A glycine sits just past the end of a helix on ClpS, the adapter protein of the ATP-dependent Clp protease, here from Actinomycetota. With no side chain, it offers a binder only backbone, at a site otherwise rich in valines. What follows is a ranked series of nanobody variants against that site.

Target sequence: MASVKPLRRSSTKSDVASETTVVTQRPWHVVVWNDPVTPMKVVVVVFKKVFGYSNNKCTQLMLSVHHDGRAVVWSGQRERAESYCVKLQVAGLQSTVEQDS

Starting nanobody: EVQLVESGGGLVQPGGSLRLSCAASGFTFSTIIMSWVRQAPGKGLEWIGRISKDGSLAYNPSLQSLVTISRDNSKNTLYLQMNSLRAEDTATYYCARTLFIDGTLNSYWGQGTTVTVSS

Predicted structure:
Amino acid sequence: MASVKPLRRSSTKSDVASETTVVTQRPWHVVVWNDPVTPMKVVVVVFKKVFGYSNNKCTQLMLSVHHDGRAVVWSGQRERAESYCVKLQVAGLQSTVEQDS
Amino acid sequence: EVQLVESGGGLVQPGGSLRLSCAASGFTFSTIIMSWVRQAPGKGLEWIGRISKDGSLAYNPSLQSLVTISRDNSKNTLYLQMNSLRAEDTATYYCARTLFIDGTLNSYWGQGTTVTVSS
């Protein structure tokens, strides 16, 4: 859901997955971009280490990066998003943070 | 076993330059990515850049004109050269390494060295 990020809460282990936010402010998104040099299996391992997601979720996110050129891998408060983005960049991935317009 | 020790921080005037060092020990040079990261007081982490195992560099675009990352393999030391420093560059600066071993990813961060940019 990229065009408009509605407030949604679904009791997930990641309360700010790609679709959940607070009422008064749009969440910040951690985005990973496809890059030609990082093997797909390394991307999966990085997602598992940084976020602690299941193998299936990490694989789904990696496939979105590969097929769509990018994926939102985490959403929530700005400071947390920036922290995750740094961890991904330290791990060698191309990552940015952004907020929906 | 792995040790990363940052040094070279201190007080510097606006417009000044500073070179930080990161002494590394306890690991081999195979699938290693070395990064610099900083954290200003009360702010979040900001990635500065990295140097990959093949010597390739990547920088945070907002900092690219101000910083240079280099490495001296004979001393196992990573460097961050910073120029034209401003008050907003006041932060604790960390080096970090990332290894891929046996199908797992391992990251280690140093304790940091503090840079204060003030008149």

Every structure and outcome here is a computed prediction, and none has been checked by experiment. Residues are numbered sequentially along each chain, not by an antibody scheme.

At the start, the binder's framework residues V37, L45 and W47 gather around target V86, with W47 also meeting Q89. Binder S35 and W109 rest against target V90. R50, in CDR2, hydrogen-bonds to the target backbone at Q89 and at that glycine, G92. From CDR3, T98 bonds to the backbone of target V90, F100 covers target V42 and V45, and L105 lies against target V46 and K49.

The first candidate, R50Y+F100Y, scores far below the start. The binder cannot be placed reliably, so its new contacts are unknown. Tyrosine may fail to reproduce arginine's backbone bonds, or its hydroxyl may be unwelcome among the valines under F100.

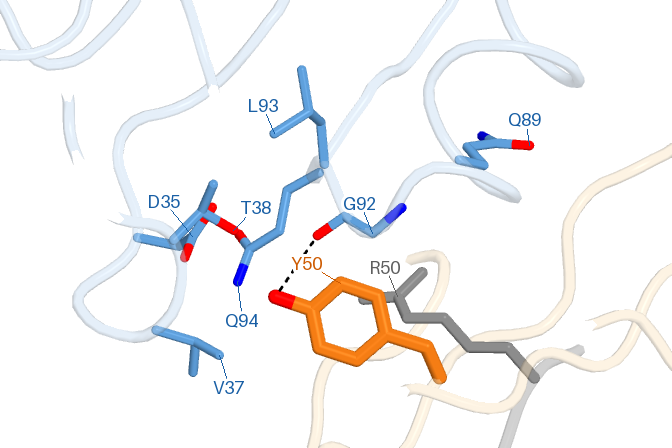
R50Y near target Q89, G92 and L93, with the old side chain gray, the new one orange and target residues blue. These views use one predicted model apiece and draw its polar contacts as dashes; some don't hold up in repeat predictions, and the text doesn't count them.

S35E+R50Q also lands far below the start, again without a dependable structure. Glutamate brings a charge to where serine met the target's nonpolar V90, while glutamine has less reach than arginine and fewer hydrogen bond donors. Either could be responsible.

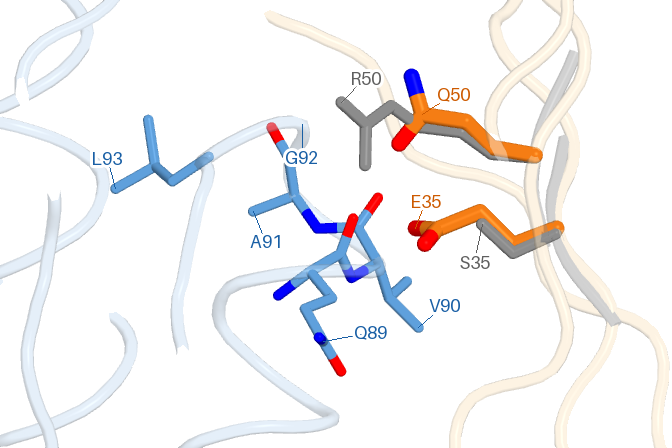
S35E+R50Q overlaid on the earlier pose, with target residues Q89 through L93.

S107T scores far above the start and becomes the running best. Serine at this CDR3 position has no consistent partner, whereas threonine grazes target V90. Its extra methyl group may suit the valine or steady the loop, though so light a touch hardly explains so large a gain.

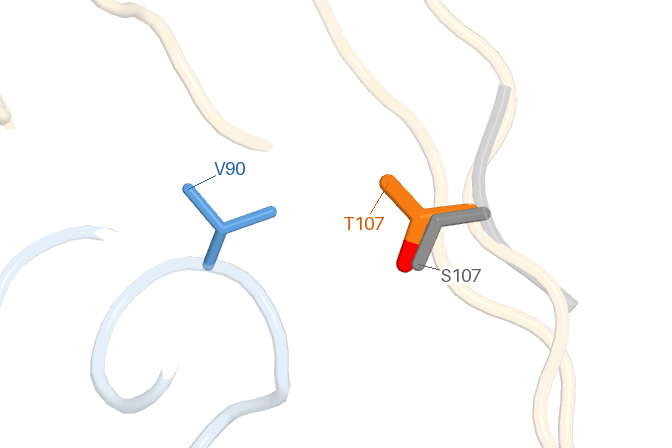
S107T beside target V90, with the old binder overlaid on the new pose.

N106D comes out about level with the running best and is not kept. The CDR3 asparagine brushes target K49, so aspartate might be expected to form a salt bridge. Instead the binder shifts, and D106 makes no lasting contact.

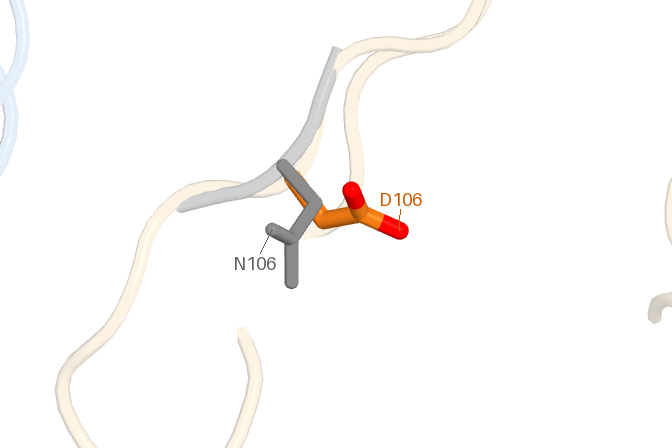
N106D, with the old binder overlaid on the new pose and no target residue close enough to draw.

With I33P+G103L, the design falls far below the running best. Proline in CDR1 gives up isoleucine's packing against target G92, while leucine presses on target V45, which glycine only skimmed. The binder moves: its F100 trades target V45 for V46, and its R50 loses hydrogen bonds to target Q89 and the L93 backbone. Either substitution could drive this rearrangement.

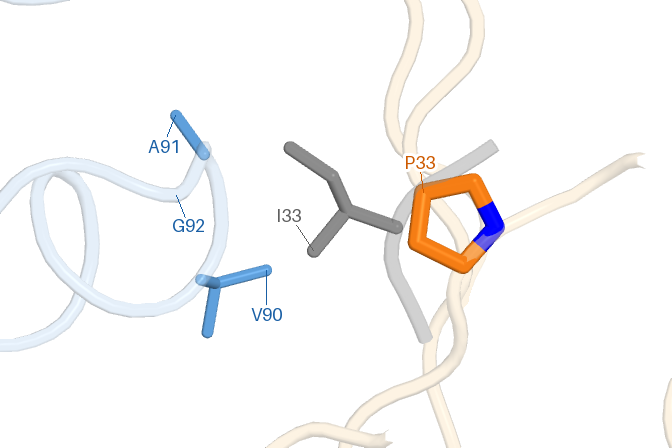
I33P near target V90, A91 and G92.

Y108G makes little difference to the ranking, and tyrosine stays. Neither residue holds a contact with the target, suggesting that this CDR3 ring contributes little to the interface. A hydrogen bond from the backbone of binder L105 to target K49 disappears at no evident cost.

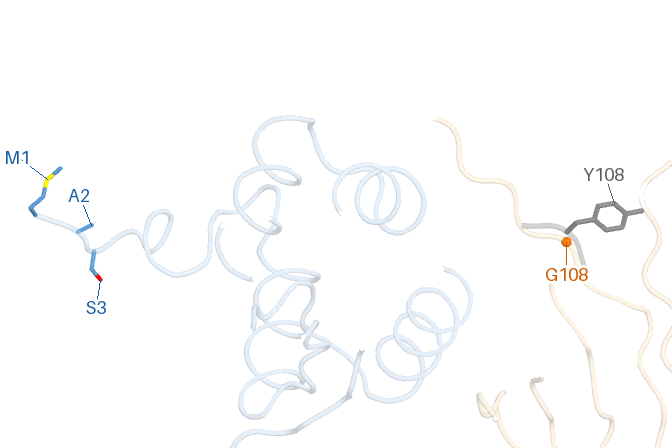
Y108G with target M1, A2 and S3.

T98F scores far below the running best. Threonine bonds to the backbone of target V90 and nestles against A91, but phenylalanine yields no trustworthy placement. The ring cannot make that bond and is probably too large for the space.

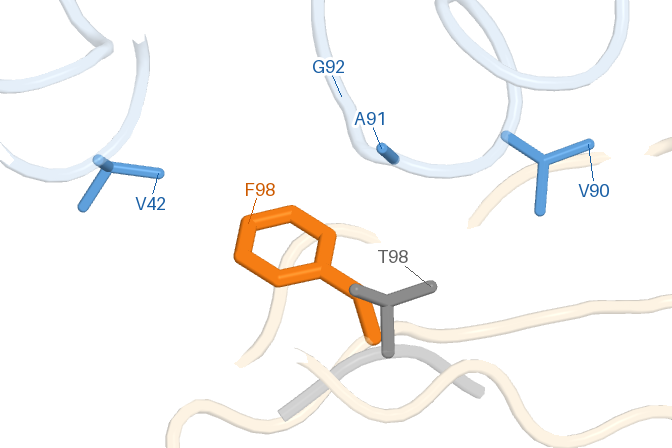
T98F near target V42, V90, A91 and G92.

F29I+I32V scores above the running best, and both substitutions are carried forward with S107T. Neither CDR1 position engages the target steadily, before or after. Elsewhere, binder L105 gains packing against target A91 and loses its backbone bond to K49, while binder W109 stops packing against target V90. The benefit is presumably indirect, perhaps through the way the loops settle, and cannot be assigned to either substitution alone.

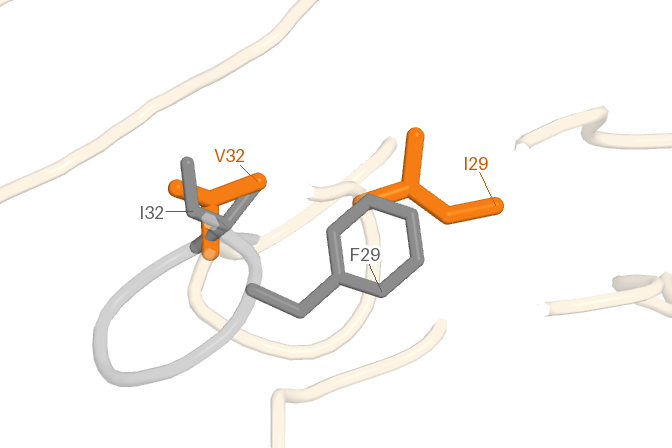
F29I+I32V, with the old binder overlaid on the new pose and no target residue within drawing range.

R50W+T104H drops far below this new running best. By now, R50 bonds to the target backbone at Q89, G92 and L93, and to the Q89 side chain. Tryptophan, with its lone ring NH, still lies against G92 but keeps only the Q89 backbone bond. Histidine loses T104's light contact with target V45 and K49, while binder I33 gains packing against target G92. The thinner bond network is a likely cause, though the pair does not isolate it.

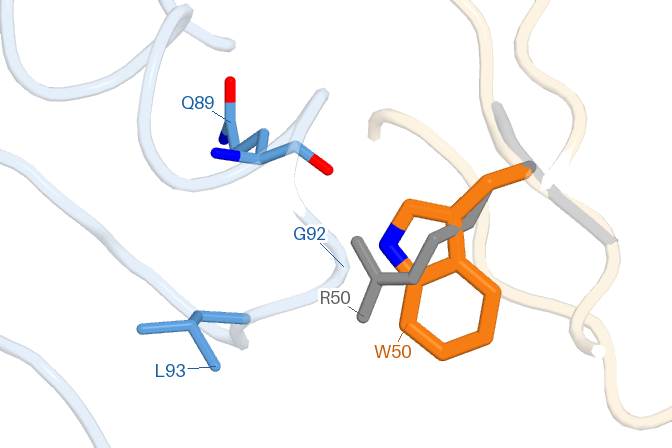
R50W by target Q89, G92 and L93, with the old binder overlaid on the new pose.

I33K ranks far below the running best as well. Isoleucine just reaches target V90, A91 and G92. Lysine sits more firmly on G92, but binder R50 loses its bonds to the backbone of G92 and L93. A second long, positive side chain may crowd or repel the arginine.

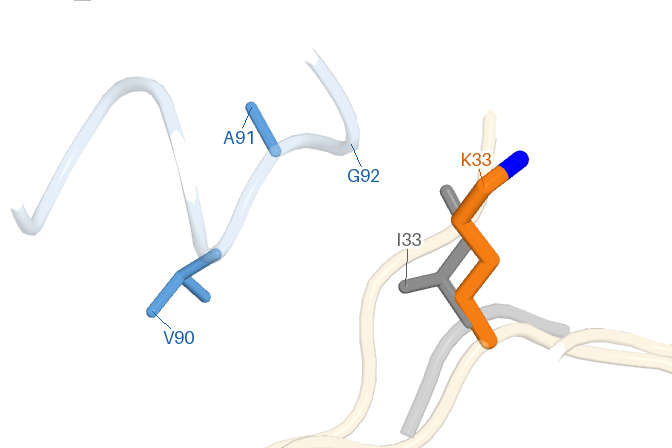
I33K beside target V90, A91 and G92.

For T98Q, the result is far below the running best, with the binder's position left uncertain. Glutamine can donate a hydrogen bond, so polarity alone seems insufficient. Reaching the backbone of target V90 while fitting against A91 probably depends on threonine's short length.

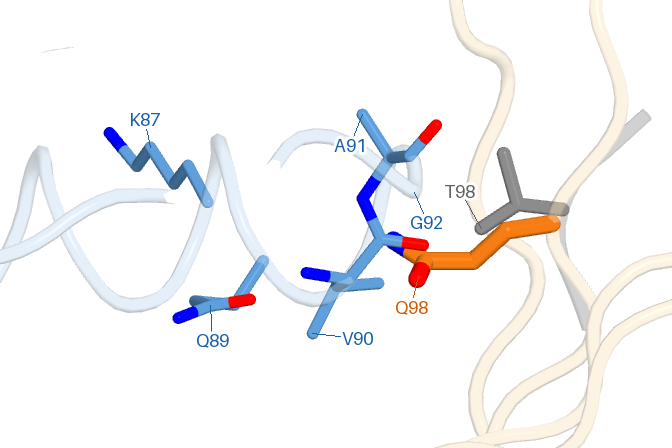
T98Q overlaid on the earlier pose, near target K87 and Q89 through G92.

T107E roughly ties the running best, which keeps its threonine. Glutamate retains a faint contact with target V90 and adds one with K87, and binder W109 packs against V90 again. Since glutamate does about as well, threonine's branched shape appears not to be essential here.

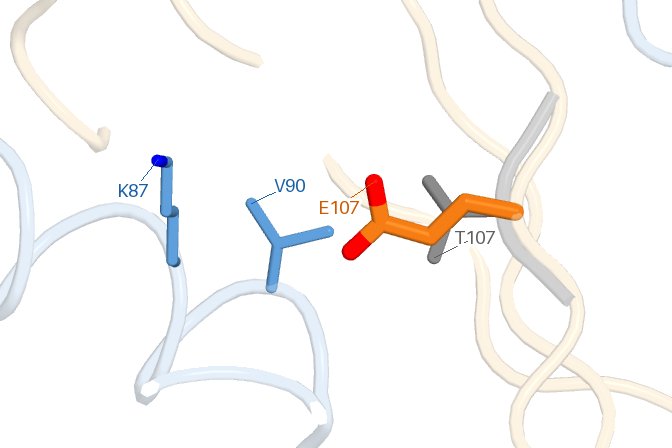
T107E near target K87 and V90, with the old binder overlaid on the new pose.

D54S leaves the ranking essentially unchanged and is set aside. Neither side chain at this CDR2 position has a regular target partner, which may be why removing the charge matters so little.

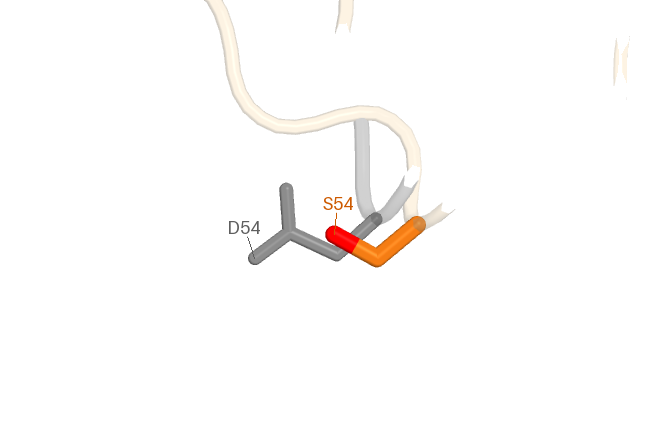
D54S, with no target residue near enough to show.

L57I likewise scores on a par with the running best and is not adopted. It moves a branch point in a hydrophobic CDR2 side chain that makes no sustained target contact in either form.

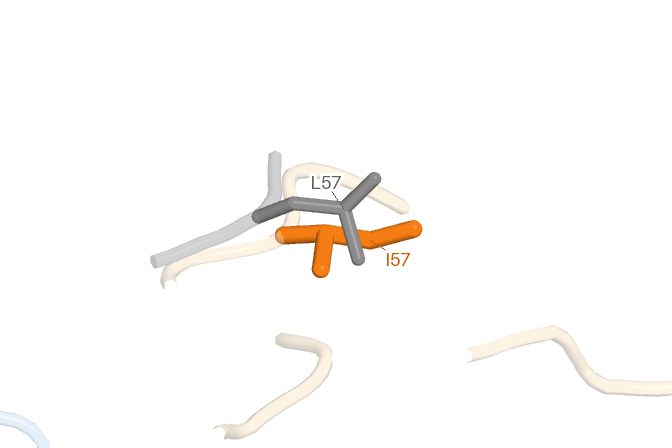
L57I, with the target too distant to draw.

T98W puts the design far below the running best. No reliable complex emerges once the largest side chain replaces the threonine tucked against target V90 and A91. As with phenylalanine, crowding and a lost backbone bond are plausible reasons.

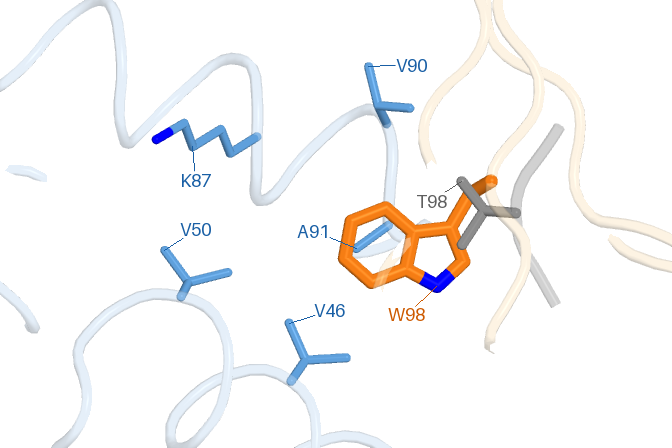
T98W among target V46, V50, K87, V90 and A91.

S35G+T104S scores far below the running best. Glycine loses serine's slight contact with target V90, and serine at 104 still skims target V45 but no longer K49. Binder W109 regains its packing against V90. These small changes do not account for the size of the drop, although glycine might loosen the binder's backbone.

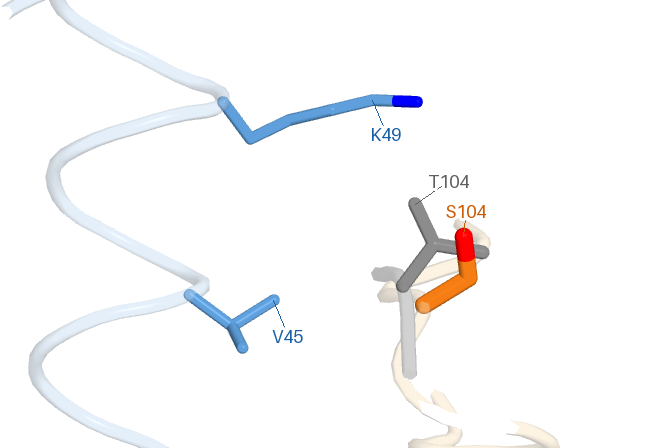
T104S near target V45 and K49.

R50W+L105E also comes in far below the running best. Tryptophan again rests on target G92 and preserves only the Q89 backbone bond from arginine's network. Glutamate keeps leucine's contacts with target K49 and A91 but loses V46, a poor partner for a charged group. Both substitutions may contribute.

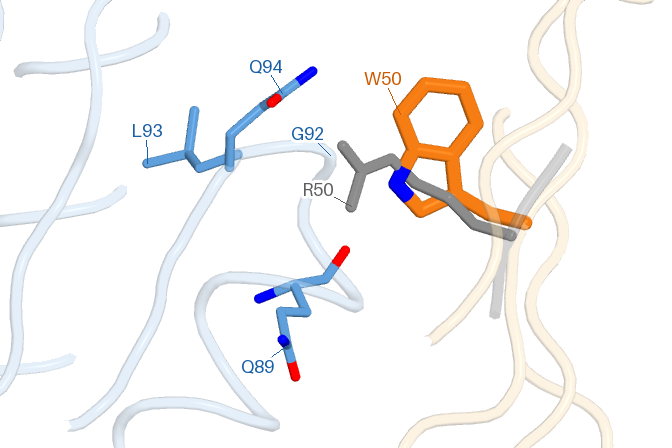
R50W with target Q89, G92, L93 and Q94.

T98Y+G103M ranks far below the running best and gives no clear binding arrangement. Tyrosine has a hydroxyl, but probably holds it too far out to replace threonine's bond to target V90. That fits the other substitutions at 98, though methionine also adds bulk where glycine grazed target V45.

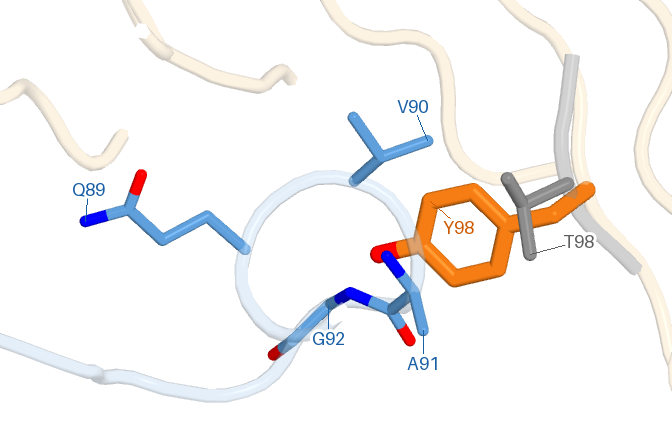
T98Y near target Q89, V90, A91 and G92.

The best design overall carries F29I+I32V+S107T. It scores far above the start, and its interface is predicted with confidence.

Final sequence: EVQLVESGGGLVQPGGSLRLSCAASGFTISTVIMSWVRQAPGKGLEWIGRISKDGSLAYNPSLQSLVTISRDNSKNTLYLQMNSLRAEDTATYYCARTLFIDGTLNTYWGQGTTVTVSS

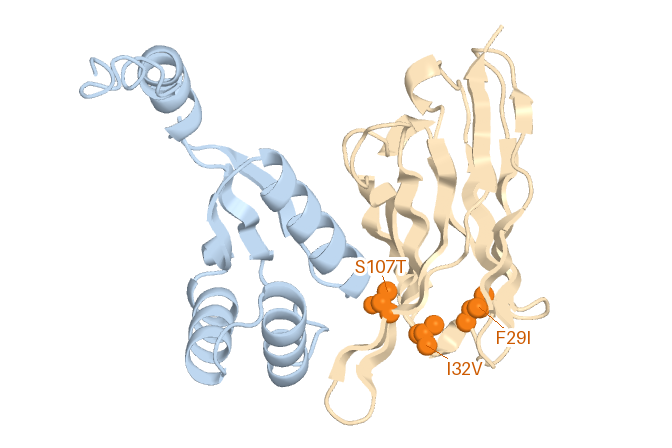
The whole final complex, with the target pale blue, the binder pale orange and side chains that differ from the start as orange spheres.

The predictions favor a binder that hydrogen-bonds to the target backbone from Q89 to L93 and covers the nearby valines. The clearest preference is at binder position 98, for a short hydroxyl-bearing threonine against target V90 and A91. Arginine appears to suit position 50 through its reach and multiple donors, although every replacement there comes with a second substitution. Hydrophobic side chains carry the rest: binder V37, L45 and W47 around target V86, F100 over target V42 and V45, and L105 against target V46, K49 and A91.

Around that core, the predictions favor threonine over serine at binder position 107, with glutamate about as good, and the pairing of I29 with V32. Positions 54, 57, 106 and 108 each tolerate the substitution tried. The changes to avoid are larger side chains at 98, lysine at 33, and probably anything else that pulls R50 away from the target's backbone.